# Mutating a minibinder against cobalt-precorrin-6x reductase

The target was cobalt-precorrin-6x reductase from Mycobacteriaceae, possibly a single domain of it.

Target sequence: MAPGTAIAVGSDREAAETVARNGYSRVFLTTGRSGTRVFEDVDAWFLIRAVTAPDPDTLPARHELLLSRGPYDYEGELALLREHRIDALVTKNSGGAMTEPKLRAAETAGVPVVMVDRPPLPPGVRAVATVEEAVEWVRR

Starting minibinder: SKDLERFEKEMEKYDPPTEVDELLRILQRILFRIKPSLDPNVQVTFKEWEDVEKFTKELIEIFN

Here is the predicted structure of the unmutated complex.
Amino acid sequence: MAPGTAIAVGSDREAAETVARNGYSRVFLTTGRSGTRVFEDVDAWFLIRAVTAPDPDTLPARHELLLSRGPYDYEGELALLREHRIDALVTKNSGGAMTEPKLRAAETAGVPVVMVDRPPLPPGVRAVATVEEAVEWVRR
Amino acid sequence: SKDLERFEKEMEKYDPPTEVDELLRILQRILFRIKPSLDPNVQVTFKEWEDVEKFTKELIEIFN
Repeated sequence: MAPGTAIAVGSDREAAETVARNGYSRVFLTTGRSGTRVFEDVDAWFLIRAVTAPDPDTLPARHELLLSRGPYDYEGELALLREHRIDALVTKNSGGAMTEPKLRAAETAGVPVVMVDRPPLPPGVRAVATVEEAVEWVRR
Repeated sequence: SKDLERFEKEMEKYDPPTEVDELLRILQRILFRIKPSLDPNVQVTFKEWEDVEKFTKELIEIFN
């Protein structure tokens, strides 16, 4: 069993509550521009990664913006975690497989992950997880 | 072909996404615009950039 470094939550708000409850002090937010408002009142320092600058009115008091776009790699992610002394990573469960670079880096650095789960598929919607299946879907 | 040109132009309207899931959502939105007959009860759930790249290359061939 992997070390218990991942905490699944159902919403951005629940993620903010978890950060506050667990007392993390230096938090890496990778949820993009739209995920910052719920953290506005959380008493921690945040490294906030987004492609474009978030609305300044939505930002927590203590933060550093990292304006950057992917793809990201393992070594770069690990360096960020170590350089900024990150003690929690907040991410959406939205990209990459179990080998996603930021998750691998968090595991290596011993940094807990607060992961915002995707909504379940709507009833009657079929997940297509392979390129072959997706191509078949488009061709039909 | 016109479908390929349209697909490429639609892709240019979006900021480059930083996550696979966001790119897939954009791709699916564009696909439904180009081919409205697609089964709407499908969601593509790739997790790796390699899969997205392969799919995009296949789309280019399909729409060519």

All structures and binding changes described here were predicted by computer, and none was measured experimentally.

## 1. E19D

Binder E19, in the second helix, formed a salt bridge with target K102 but lay near the like-charged target E100. Introducing E19D into the starting design left predicted binding essentially unchanged. The shorter acid paired with target K92 and hydrogen-bonded to target S34, apparently an even trade. The starting design remained the incumbent, the best so far.

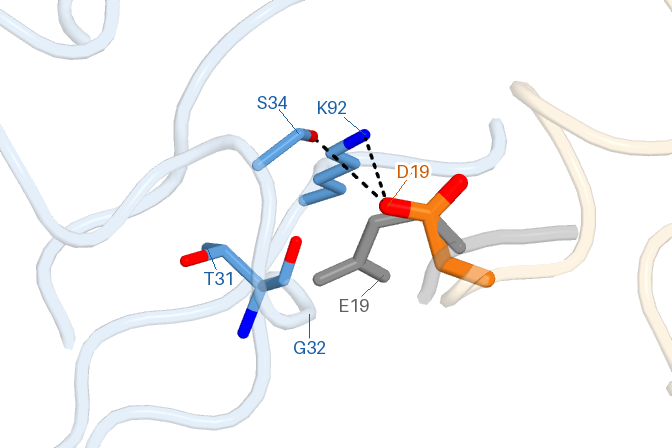
E19D near target G32, S34 and K92, with the old binder laid onto the new pose (old side chain gray, new orange, target blue). Here and below, any dashes link polar atoms that lie close in one sampled model; some don't hold up in repeat predictions, and the text doesn't count them.

## 2. V44Y

V44, in the binder's strand, packed against target A134 and W137. The V44Y variant showed greatly diminished predicted binding. It could not be placed reliably on the target, probably because a tyrosine ring was too large for the space valine filled.

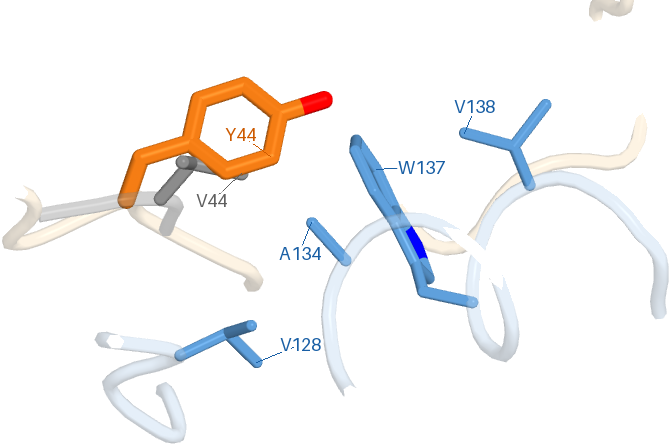
V44Y laid onto the earlier pose, beside target V128, A134, W137 and V138.

## 3. F46L+E48S

In the loop after the binder's strand, F46 rested on target A129, T130, V131 and A134, while E48 had no lasting contact. F46L+E48S was expected to make binding neither stronger nor weaker. Leucine still reached target T130 and V131, which seemingly sufficed, and serine stayed unengaged.

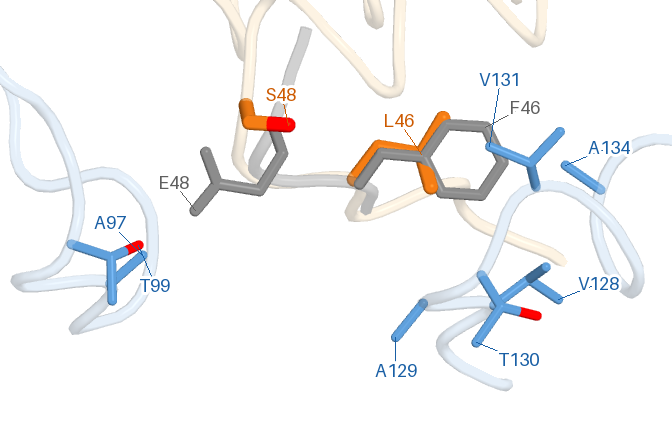
F46L+E48S with target A129, T130, V131 and A134.

## 4. F55K

F55, in the binder's third helix, covered target A134, V135 and V138. With F55K in the incumbent, predicted binding weakened sharply. No credible complex emerged, plausibly because burying a charged amine against this nonpolar patch was costly.

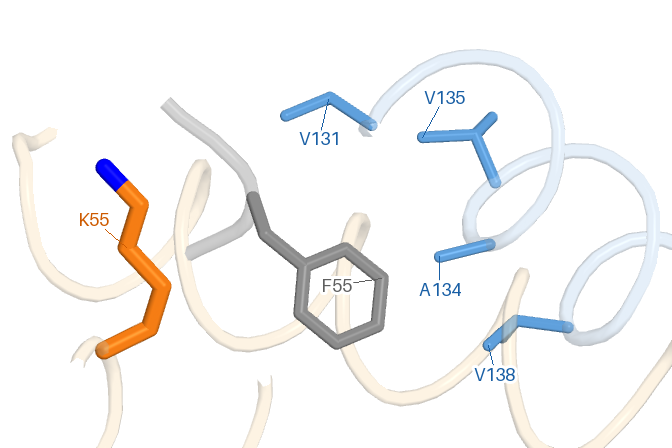
F55K laid onto the earlier pose, facing target V131, A134, V135 and V138.

## 5. P16V

P16, in the loop after the binder's first helix, leaned on target R69. The P16V variant preserved predicted binding. Valine only grazed that arginine, suggesting that the proline contact contributed little at this stage.

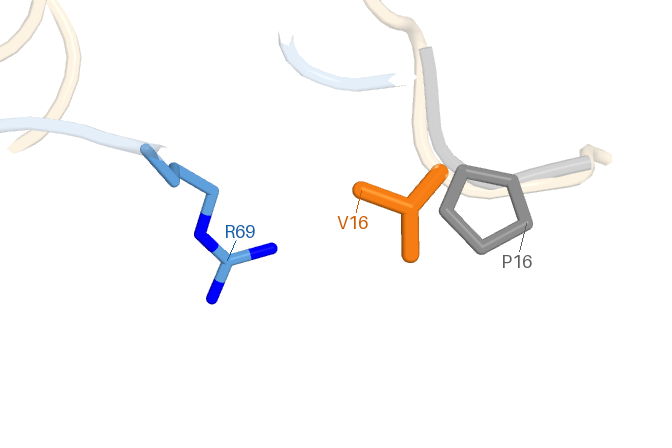
P16V beside target R69, with the old binder laid onto the new pose.

## 6. P17D

The next residue in that binder loop, P17, had no consistent target partner. There was reason to expect that P17D made binding much stronger. The aspartate formed salt bridges with target R49 and K102 and packed against target Y72, despite the nearby target E77. Binder E12 and Y14 also gained backbone hydrogen bonds to target R69, and Y14 bonded to target R33. Placing an acid between basic side chains probably anchored the whole loop. This variant became the incumbent.

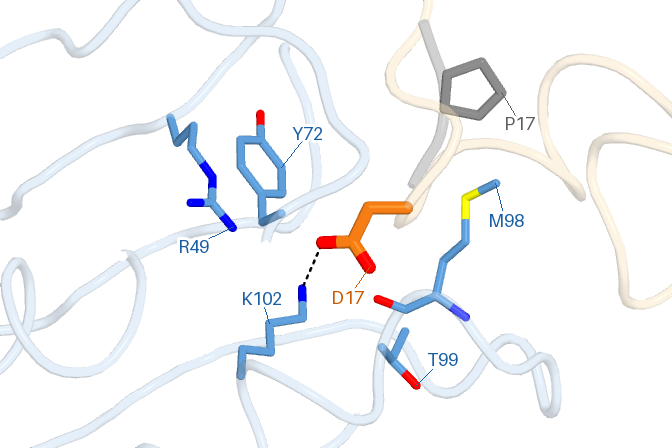
P17D among target R49, Y72 and K102, with the old binder laid onto the new pose.

## 7. D39S+E48N

D39, in the loop before the binder's strand, hydrogen-bonded through its backbone to target W137. Binder E48 now touched target G96 and bonded to the backbone of target A97. When D39S+E48N was introduced, predicted binding weakened. Serine kept the backbone bond, but asparagine lost the glutamate's contacts, and binder Y14, D15 and P16 lost some of theirs. Neither mutation could be blamed individually.

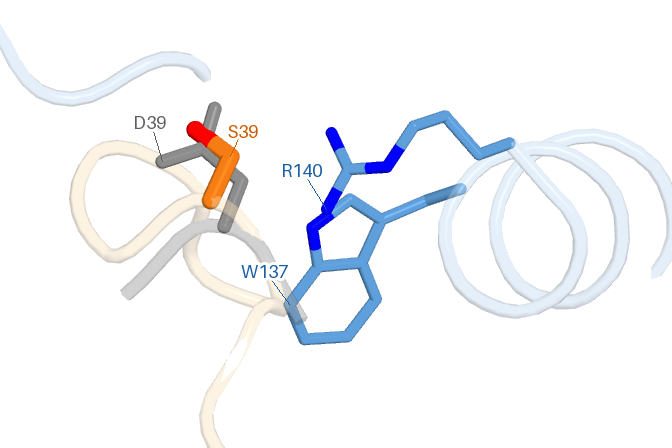
D39S near target W137 and R140.

## 8. D17L

Binder D17 bridged target R49 and K102 and lay against target Y72. The D17L variant had far lower predicted binding. Leucine retained the Y72 packing, but the salt bridges vanished, along with hydrogen bonds from binder Y14 and D15. Since leucine is close to aspartate in size, the carboxylate was likely what mattered.

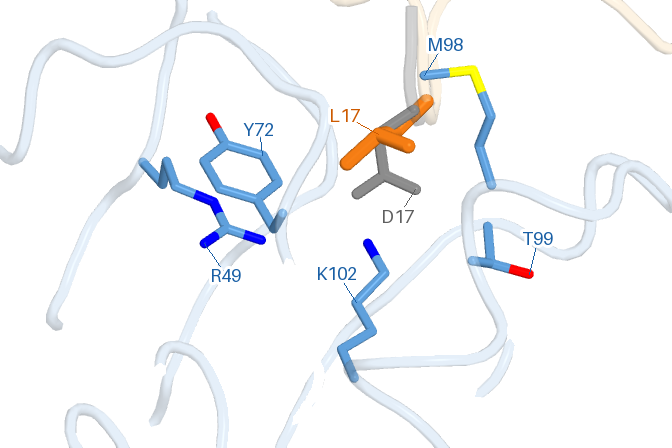
D17L with target R49, Y72 and K102.

## 9. P16A+F55L

Binder P16 now contacted target R69, G70 and M98, and binder F55 spanned target V131, A134, V135 and V138. P16A+F55L was expected to make binding weaker. Alanine merely brushed M98, leucine no longer reached V135 or V138, and binder Y14 and D15 lost hydrogen bonds. Reduced packing at either site could have been responsible.

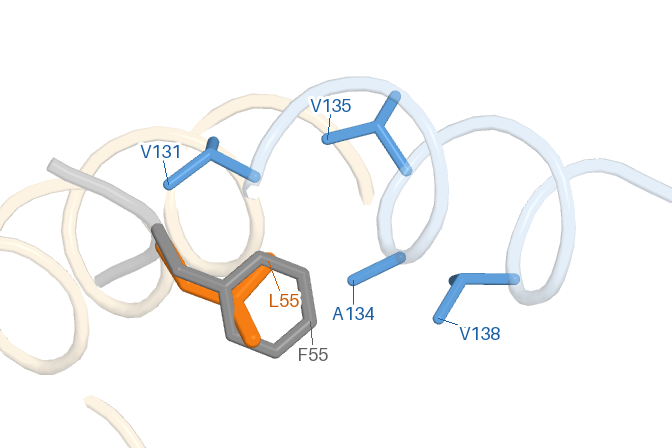
F55L facing target V131, A134, V135 and V138.

## 10. D15N+D51L

The binder's loop residue D15 touched target V51 and hydrogen-bonded to target Y72, while D51 in its third helix met target V131. Adding D15N+D51L to the incumbent weakened predicted binding. Both replacements kept their packing partners, but the bond to Y72 disappeared, as did the one from binder Y14 to target R33. The two mutations' effects could not be separated.

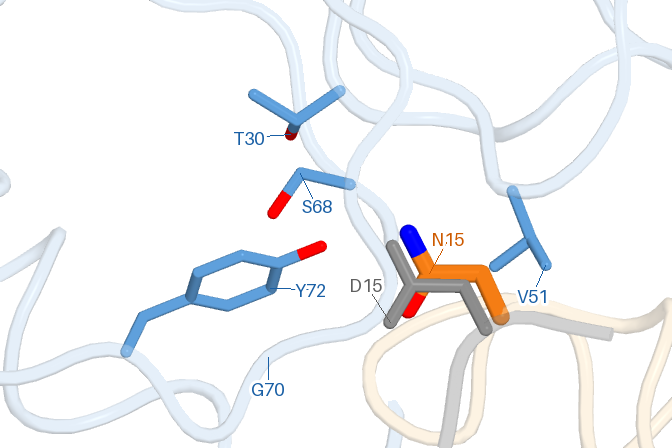
D15N near target V51, G70 and Y72.

## 11. D15A

D15A removed the same binder side chain from target V51 and Y72, this time as a single mutation. Predicted binding was preserved. Alanine scarcely reached V51, but binder K13 and E19 gained hydrogen bonds to target R33 and S34, respectively, perhaps compensating. The bond to Y72 thus appeared dispensable, and its loss alone was unlikely to explain the previous variant.

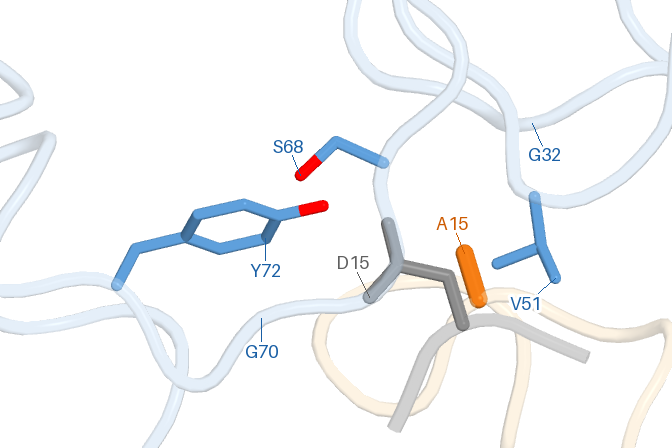
D15A near target V51, G70 and Y72.

## 12. E19T+F46A

Binder E19 now lay on target G32. Binder F46 covered target A129, T130, V131 and A134, with a backbone hydrogen bond to target R118. There was reason to expect that E19T+F46A made binding much weaker. The model found no dependable binding mode. Alanine may have left a cavity where leucine had been adequate, although E19T could also have contributed.

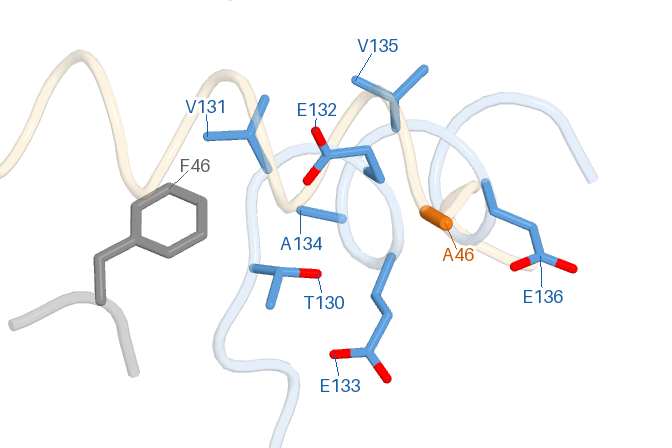
F46A laid onto the earlier pose, near target T130, V131 and A134.

## 13. K13E+T18E

K13, ending the binder's first helix, touched target T52, and the binder's loop residue T18 hydrogen-bonded to the backbone of target T30. With K13E+T18E introduced, predicted binding stayed about level. E18 formed salt bridges with target R49 and K102, and the E13 backbone bonded to target R33. However, binder D17 gave up R49 and bonded to the backbone of target Y72, so the new acid may largely have taken over an existing role.

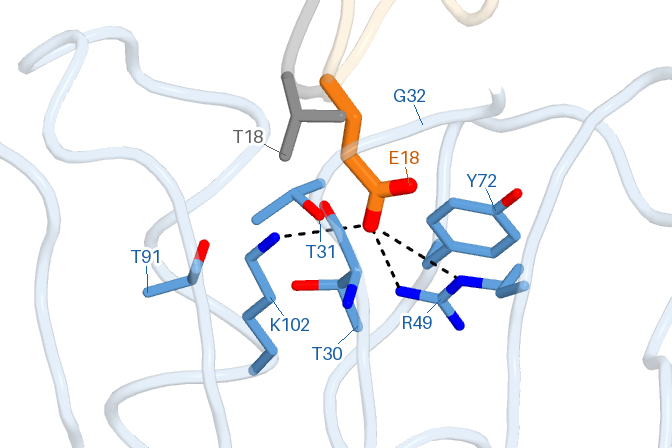
T18E among target T30, R49 and K102.

## 14. K13N+T18D

K13N+T18D replaced the same binder residues, which in the incumbent still contacted target T52 and T30. This variant showed enhanced predicted binding. D18 paired with target R49 and K102, the N13 backbone bonded to target R33, and binder D15 settled against target R69, G70 and Y72. These contacts closely resembled those of the glutamate pair and did not clearly explain the difference. A shorter acid at 18 or a neutral residue at 13 might have suited the site better. Both mutations were carried into the new incumbent.

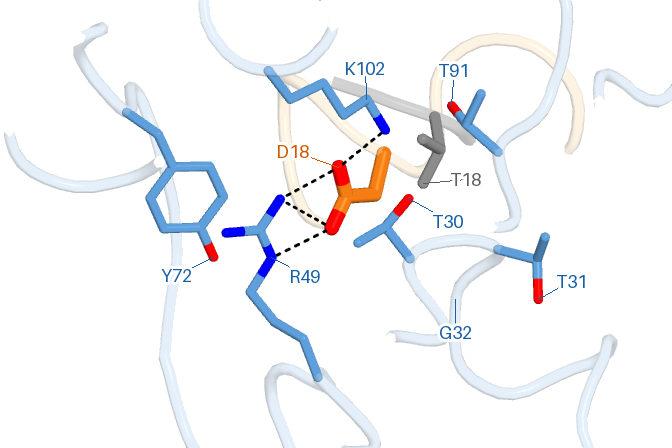
T18D among target T30, R49 and K102.

## 15. N41W+K54W

N41, just before the binder's strand, paired backbone to backbone with target R126, and K54 in its third helix touched target V131. N41W+K54W was expected to leave binding much as it was. W41 kept the pairing and added packing on target G124 and V125, while W54 stayed on V131. These positions probably lay at the rim, where bulk fitted but earned little.

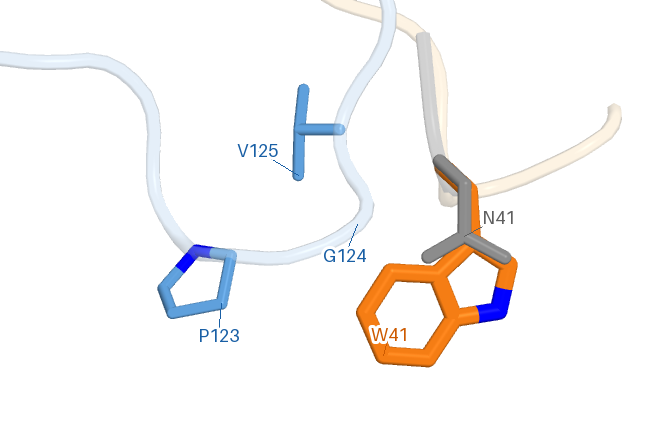
W41 of the N41W mutation beside target P123, G124 and V125.

## 16. P16I+D17E

Binder P16 now packed against target R69, G70, P71 and M98. Binder D17 touched target P71, Y72 and M98 and bonded to the Y72 backbone. When P16I+D17E entered the incumbent, predicted binding weakened. The hydrogen bond survived, but both residues lost P71 and M98, and binder D15 slipped off target R69. The charge was unchanged, so a poorer loop shape from either mutation was the likelier cause.

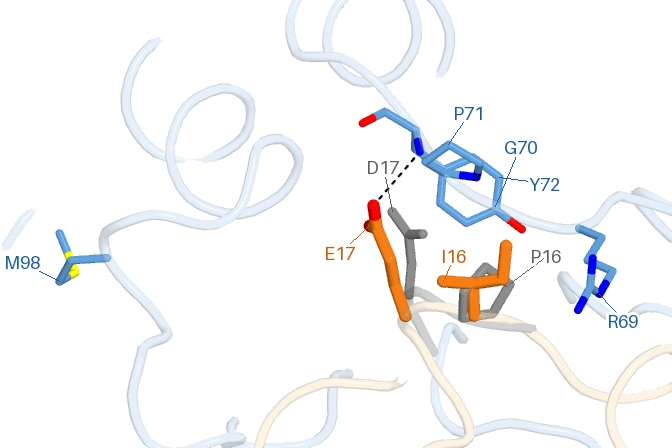
P16I+D17E along target R69, G70, P71, Y72 and M98.

## 17. F46M+F55A

Together, binder F46 and F55 covered the target from A129 to V131, along with A134, V135 and V138. The F46M+F55A variant had drastically diminished predicted binding. No trustworthy complex was obtained. Loss of the F55 ring would fit the earlier results at that position, but methionine at 46 was never tested alone.

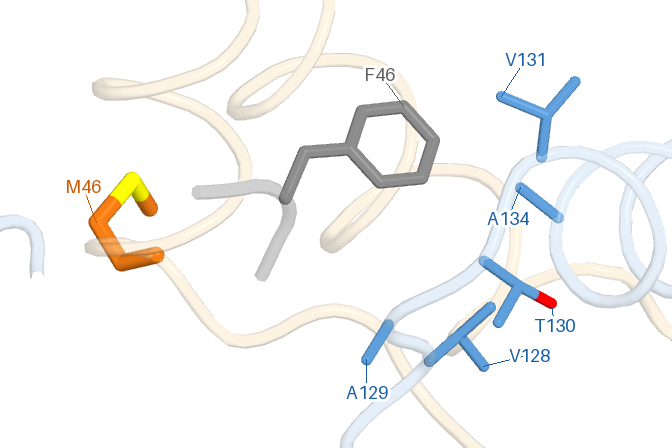
F46M laid onto the earlier pose, near target A129, T130, V131 and A134.

## 18. D15Y

Binder D15 now sat against target R69 and Y72, hydrogen-bonding to Y72 and the backbone of target G70. There was reason to expect that D15Y made binding far weaker. Tyrosine packed on target G70, P71 and Y72, but those bonds were lost, as were backbone bonds from binder M11 and Y14 to target R69 and from binder N13 to target R33. Given that alanine had been tolerated in an earlier incumbent, the ring's bulk probably displaced the loop.

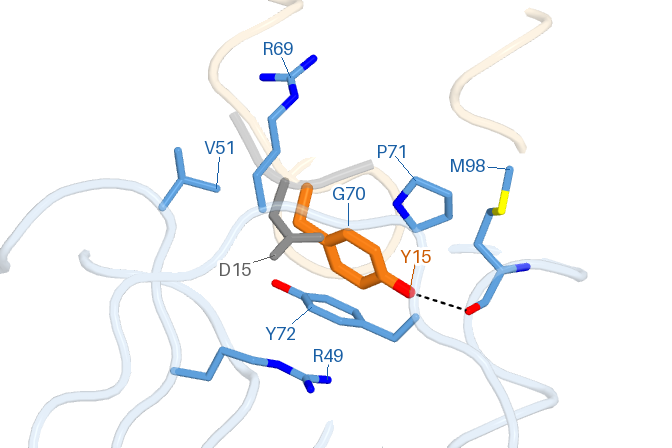
D15Y near target R69, G70, P71 and Y72.

## 19. D3E+W49Y

D3, in the binder's first helix, had no persistent target contact, and W49, in its third, only skimmed target R69 and M98. Introducing D3E+W49Y improved predicted binding. The tyrosine hydrogen-bonded to R69, although the backbone of binder M11 stopped doing so, and E3 remained unengaged. The new hydroxyl was the more plausible source of the gain, but the mutations were not tested separately. Both were kept.

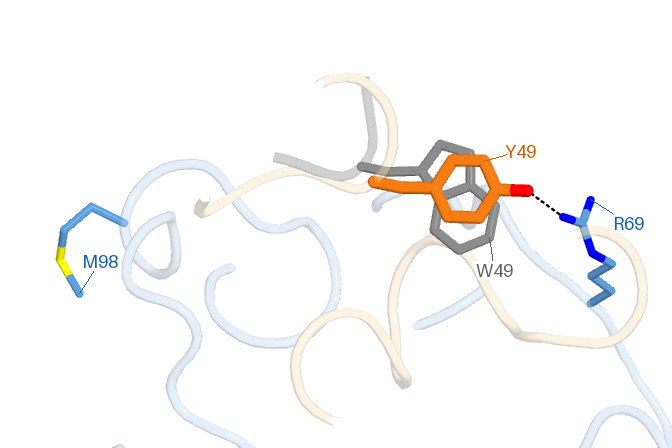
W49Y beside target R69 and M98.

## The best design and what the target favors

The best design carried D3E+K13N+P17D+T18D+W49Y. Its interface was modelled with confidence, and its predicted binding far exceeded that of the starting design.

Final sequence: SKELERFEKEMENYDPDDEVDELLRILQRILFRIKPSLDPNVQVTFKEYEDVEKFTKELIEIFN

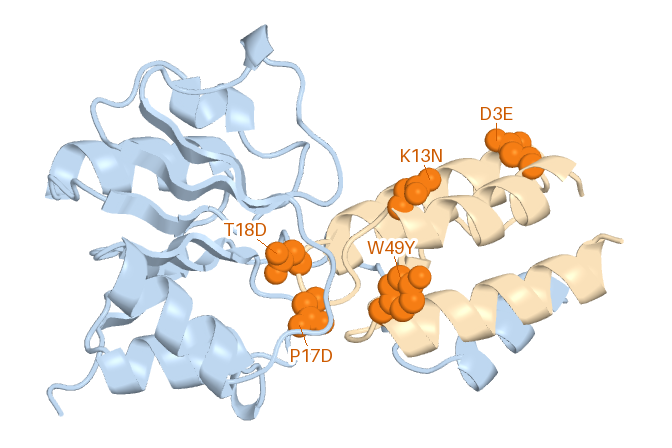
The final complex, with the target pale blue, the binder pale orange and side chains that differ from the start as orange spheres.

The predictions favored a hydrophobic face against target V131, A134, V135, W137 and V138. Binder L31, F32, L38, L59, I62 and F63 contributed to it but were never varied. Beside this face, the backbone of binder residues 41 to 45 paired with target R126 and V128. The preferred side chains were a compact valine at binder position 44, phenylalanine or leucine at 46, and phenylalanine at 55.

They also favored an acidic binder loop at the target's basic site. Aspartate at 17 gave the clearest single gain. Aspartate at 18, introduced with asparagine at 13, then took over the salt bridges to target R49 and K102. A small residue at 15 and proline at 16 suited the loop's fit along target R69 to Y72, and tyrosine at 49 offered a hydrogen bond to target R69.

The predictions argued against tyrosine at binder positions 15 or 44, leucine at 17 and lysine at 55. Combinations that shrank F55 or put alanine at 46 also fared poorly, while extra bulk at 41 and 54 brought no predicted benefit.